Researcher: This site on a YaeQ family protein is mostly exposed strands, mixing polar, acidic and aromatic side chains. How does a helical minibinder grip a surface that water also suits?
The target sequence is: MALRATIYKAELNVADTDRHYYGSHSLTVARHPSETDERMMVRLVAYALHAQEELAFTKGLSDTDEPDLWVKDLTGAVKLWIEVGQPEERRILRACGRAEEVIVYCYGGSASKIWWDGVKNKLERTRNLKIVNLPSDQSKALAQLAERTMRLNANISDGVVYFSADKGEVSIEPETWR
The starting binder, 67 residues long, is: QQQEIAEAFLEKFKSQGMTRSEANEFNLLFQRLMREAYESKDDRSYRYLIRMFKQFFRAVRRRLKAQ

Modeller: It lays its second and third helices against those strands. Every structure and binding outcome here is computed, not measured.

Researcher: Each round mutates the running best binder, initially the starting one. What's the verdict on Arg20→Lys, Asn24→Ser and Phe53→His?

Modeller: Unfavourable, with far weaker predicted binding. Position 20 loses its salt bridge to target Glu169, Ser24 lacks asparagine's hydrogen bond to target Asn153, and His53 keeps target Asn155 but leaves Thr17. The blame can't be divided among them.

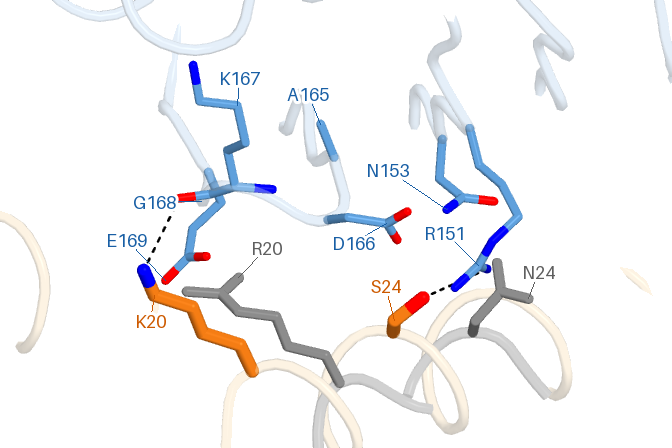
Arg20→Lys and Asn24→Ser near target Asn153 and Glu169, with old side chains gray, new ones orange and target residues blue. Each close-up shows one of several predicted models, with close polar atoms joined by dashes; the text goes by what most predictions agree on, which may be fewer bonds.

Researcher: Would one anticipate Leu28→Tyr, Tyr46→Met and Arg61→Tyr to bind less well than the running best?

Modeller: Yes, much weaker binding is anticipated. Met46 gives up tyrosine's hydrogen bonds and packing with target His20 and Tyr22. Position 28 shifts from target Asn13 to Asn153, and position 61 trades a salt bridge with target Glu173 for contact with Ser171.

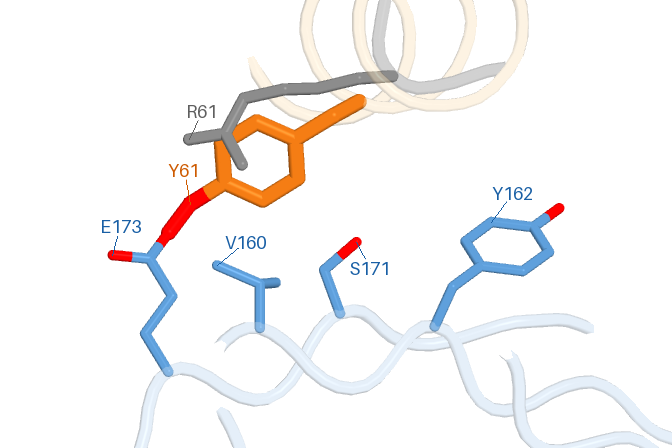
Arg61→Tyr beside target Tyr162, Ser171 and Glu173.

Researcher: Should I expect Leu28→Gln to leave binding intact, or change it?

Modeller: Expect a change for the worse. Leucine rests against target Asn13, whereas glutamine finds no lasting partner, and binder Asn24 loses its hydrogen bond too. Leucine's nonpolar bulk probably helps seat this helix.

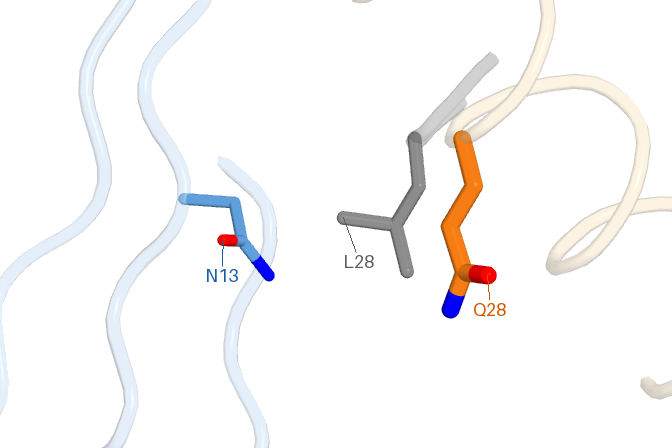
Leu28→Gln beside target Asn13.

Researcher: What's the verdict on Val60→Gln?

Modeller: Favourable: predicted binding improves greatly. Valine makes no consistent contact, but the longer glutamine reaches target Tyr162, and binder Arg61 and Leu64 pick up target Ser171. That extra reach plausibly settles the third helix. This becomes the running best.

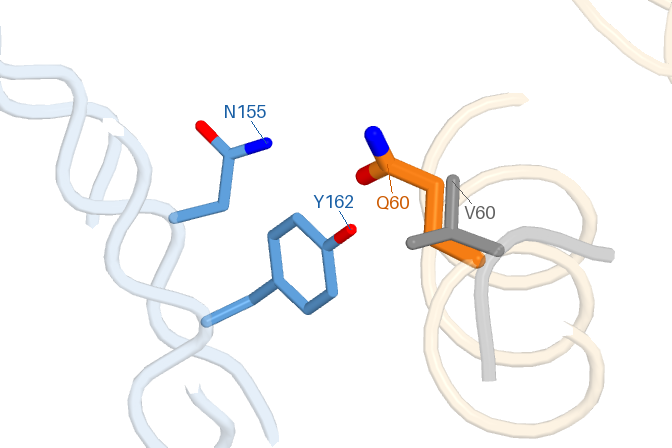
Val60→Gln beside target Asn155 and Tyr162.

Researcher: Would one anticipate weaker binding with Arg20→Gln?

Modeller: Yes, weaker binding is anticipated. A hydrogen bond to the backbone of target Ala165 replaces the salt bridge with Glu169. A neutral amide seems a poor substitute for positive charge beside this acidic patch.

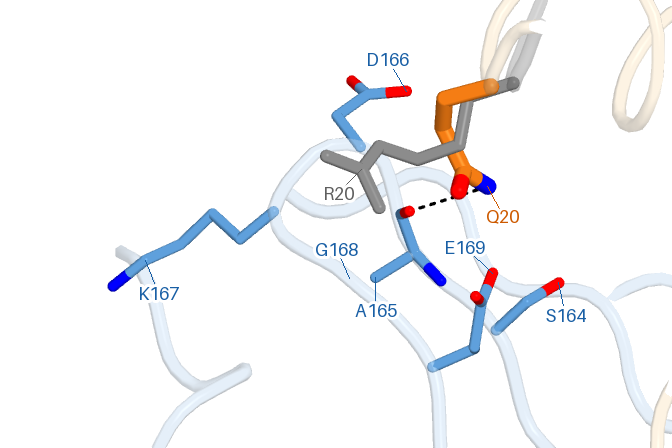
Arg20→Gln near target Ala165, Asp166 and Glu169.

Researcher: Should I expect Asn24→Gln, Phe53→Ile and Gln67→Phe to leave binding intact?

Modeller: No, expect it to get much worse. Phe53 covers target Ala15, Thr17 and Asn155, while isoleucine only grazes Thr17. Gln24 switches from target Asn153 to Arg151 and Asp166, and position 67 loses a faint contact with target Glu169. Losing the broad ring may matter, but it isn't isolated.

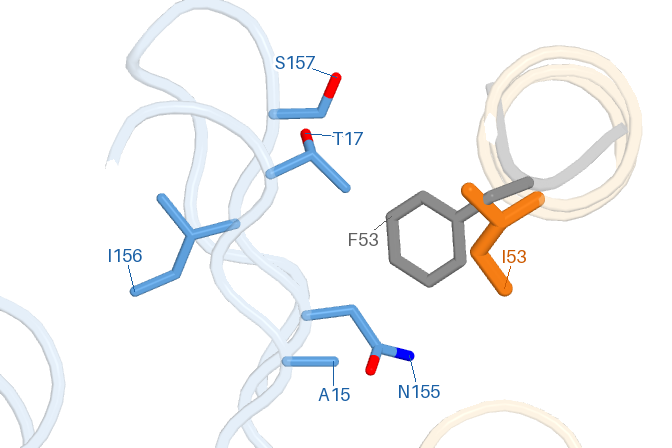
Phe53→Ile beside target Ala15, Thr17 and Asn155.

Researcher: What's the verdict on Leu64→Ser?

Modeller: Neutral. Predicted binding is about unchanged, so the running best stays. Leucine lies against target Glu169, Val170 and Ser171, while serine just brushes that area. Binder Arg61 loses a hydrogen bond, but binder Lys65 gains a salt bridge to target Glu173, perhaps compensating.

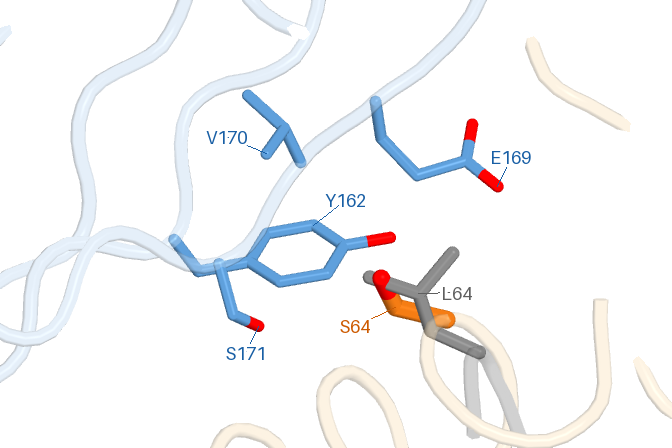
Leu64→Ser near target Glu169, Val170 and Ser171.

Researcher: Would one anticipate Arg35→Lys, Phe57→Met and Arg61→Ile to bind less well?

Modeller: No; one would anticipate better binding, and all three carry forward into the running best. Lys35 stays against target Tyr22 and adds a hydrogen bond to its backbone. Flexible Met57 follows target Asn155, Ile156 and Ser157, leaving Val160 and Tyr162. Ile61 now meets that tyrosine, giving up arginine's links to target Ser171 and Glu173, while binder Lys65 takes over the salt bridge. The credit belongs to the set.

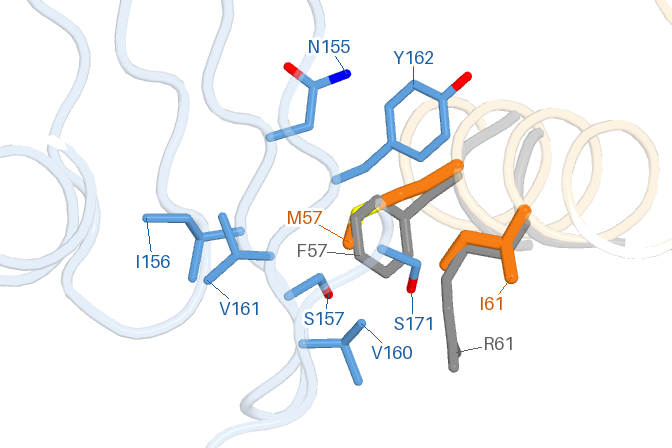
Phe57→Met and Arg61→Ile near target Ile156, Ser157 and Tyr162.

Researcher: Should I expect Tyr38→Ser, Gln60→Trp and Leu64→Glu to change binding?

Modeller: Yes, expect a large change for the worse. Ser38 no longer reaches target His20. Trp60 still contacts target Tyr162 but lacks the hydrogen bond Gln60 now makes to Asn155. Glu64 swaps leucine's packing for hydrogen bonds to target Ser171, and puts negative charge near Glu169, which may be costly.

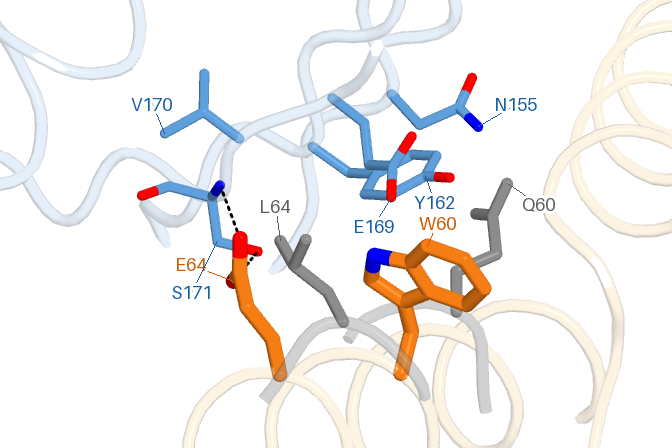
Leu64→Glu and Gln60→Trp near target Tyr162, Glu169 and Ser171.

Researcher: What's the verdict on Arg20→Lys alone?

Modeller: Neutral, with similar predicted binding, so arginine stays. Here lysine keeps both the salt bridge to target Glu169 and the contact with Asp166, adding a hydrogen bond to the Ala165 backbone. Either positive side chain apparently serves in this design.

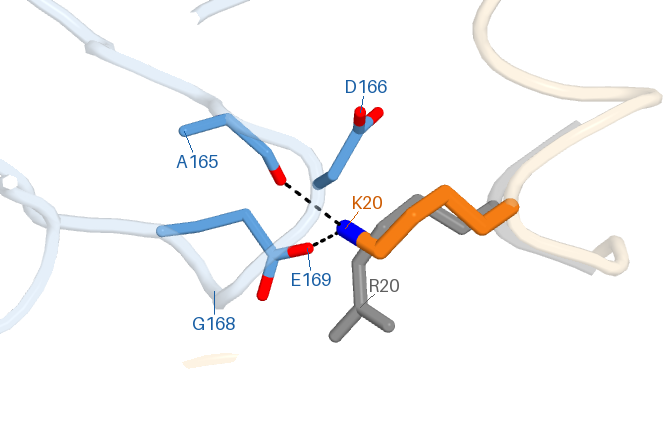
Arg20→Lys near target Ala165, Asp166 and Glu169.

Researcher: Would one anticipate weaker binding from Arg20→Lys with Glu22→Ala and Arg63→Tyr?

Modeller: No, comparable binding is anticipated, and none is kept. Lys20 again pairs with target Glu169, and binder positions 22 and 63 have no regular target partner before or after. Binder Lys65 loses its salt bridge, which suggests that pairing is dispensable.

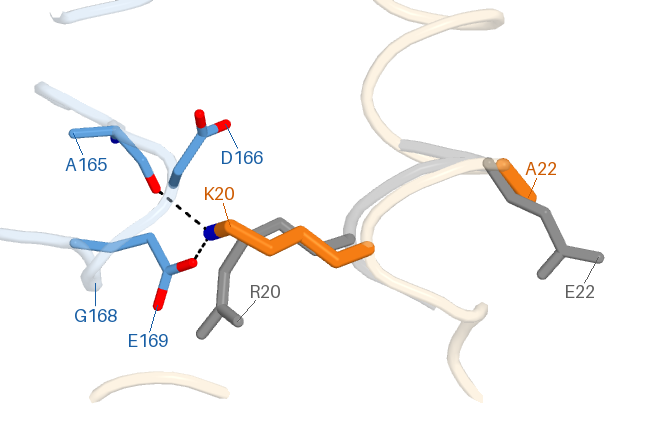
Arg20→Lys and Glu22→Ala, shown with target Asp166 and Glu169.

Researcher: Should I expect Arg20→Glu, Gln60→His and Ile61→Phe to leave binding intact?

Modeller: No, expect a steep decline. Glu20 loses the salt bridge and is probably repelled by target Asp166 and Glu169. His60 turns from target Asn155 and Tyr162 to Glu169. Phe61 touches more of the target than isoleucine does, but binder Met57 comes away from target Ile156 and Ser157.

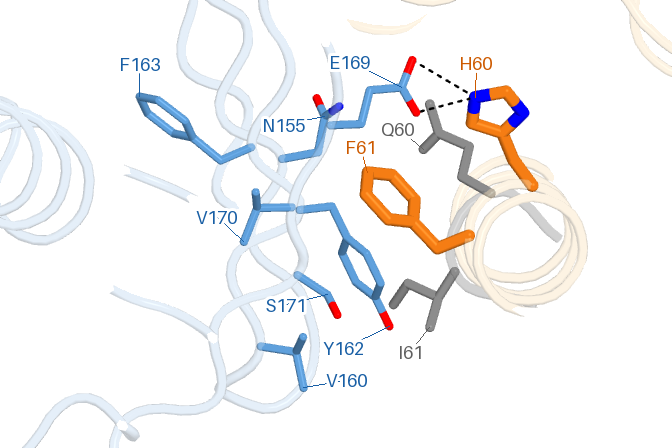
Ile61→Phe and Gln60→His near target Asn155, Tyr162 and Glu169.

Researcher: What's the verdict on Tyr38→Leu, Tyr46→Arg and Lys54→Glu?

Modeller: Unfavourable, with far weaker predicted binding. Leu38 leaves target His20 and only skims Tyr22, while Arg46 holds neither. Glu54 breaks the salt bridge to target Asp158, setting like charges near each other. Any of these could contribute.

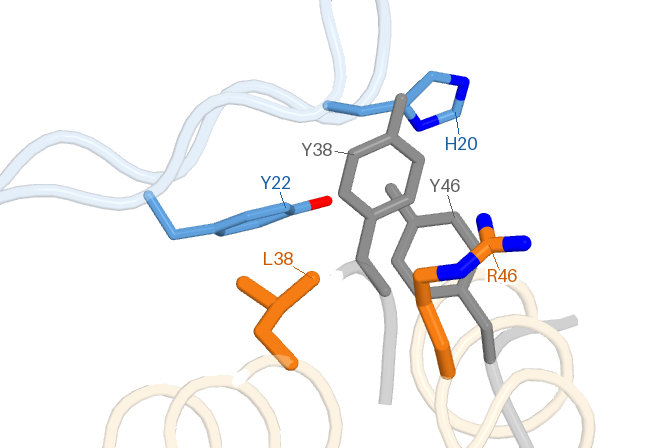
Tyr46→Arg and Tyr38→Leu beside target His20 and Tyr22.

Researcher: Would one anticipate the Tyr46→Gln variant to bind less well?

Modeller: Yes, much weaker binding is anticipated. Tyrosine both nestles against and hydrogen-bonds to target His20 and Tyr22; glutamine keeps none of this, and some distant contacts shift. Methionine and arginine also lose that grip, so a rigid ring tipped with a hydroxyl is probably what fits.

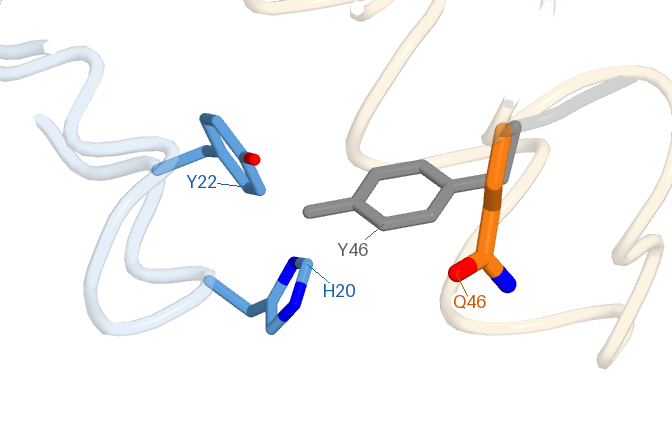
Tyr46→Gln beside target His20 and Tyr22.

Researcher: Should I expect Lys35→Pro, Ile50→Leu and Leu64→Phe to leave binding intact, or change it?

Modeller: Expect a change for the worse. Pro35 still touches target Tyr22 but loses the hydrogen bond to its backbone, and proline may distort the helix, since binder Gln31 also loses its bond to target Gly23. Leu50 keeps isoleucine's contact with target Thr17, while Phe64 retains leucine's partners except target Tyr162.

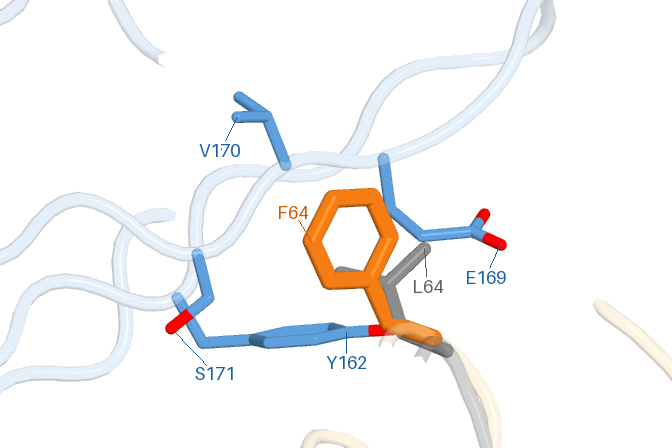
Leu64→Phe near target Tyr162, Glu169, Val170 and Ser171.

Researcher: Which design comes out best overall?

Modeller: The one carrying Arg35→Lys, Phe57→Met, Val60→Gln and Arg61→Ile. It is predicted to bind far better than the start, with a confidently modelled interface.
Its sequence is: QQQEIAEAFLEKFKSQGMTRSEANEFNLLFQRLMKEAYESKDDRSYRYLIRMFKQFMRAQIRRLKAQ

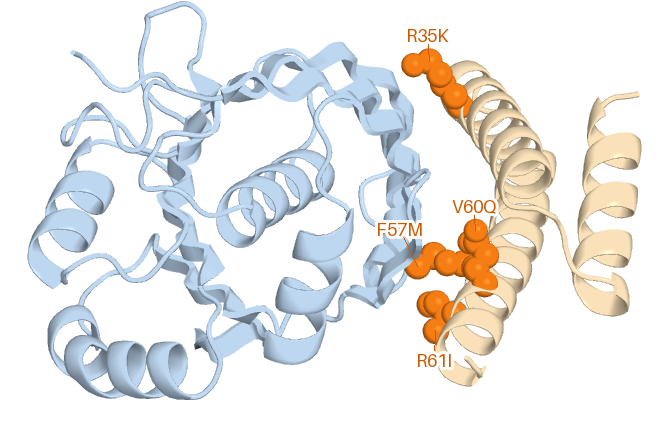
The whole final complex, with the target pale blue, the binder pale orange and side chains that differ from the start as orange spheres.

Researcher: So what does this target want from a binder?

Modeller: From single mutations, the predictions favor tyrosine at binder position 46 for target His20 and Tyr22, glutamine at 60 for target Asn155 and Tyr162, leucine at 28 for target Asn13, and arginine or lysine at 20 for target Glu169. Position 64 tolerates serine.

Grouped mutations give softer support to the binder's Lys35, Met57 and Ile61, and to keeping its aromatic Tyr38 and Phe53, hydrogen-bonding Asn24 and positive Lys54. The predictions argue against glutamine at 20, 28 or 46 and, less certainly, against proline within the second helix or acidic side chains facing the target's Asp158, Asp166 and Glu169.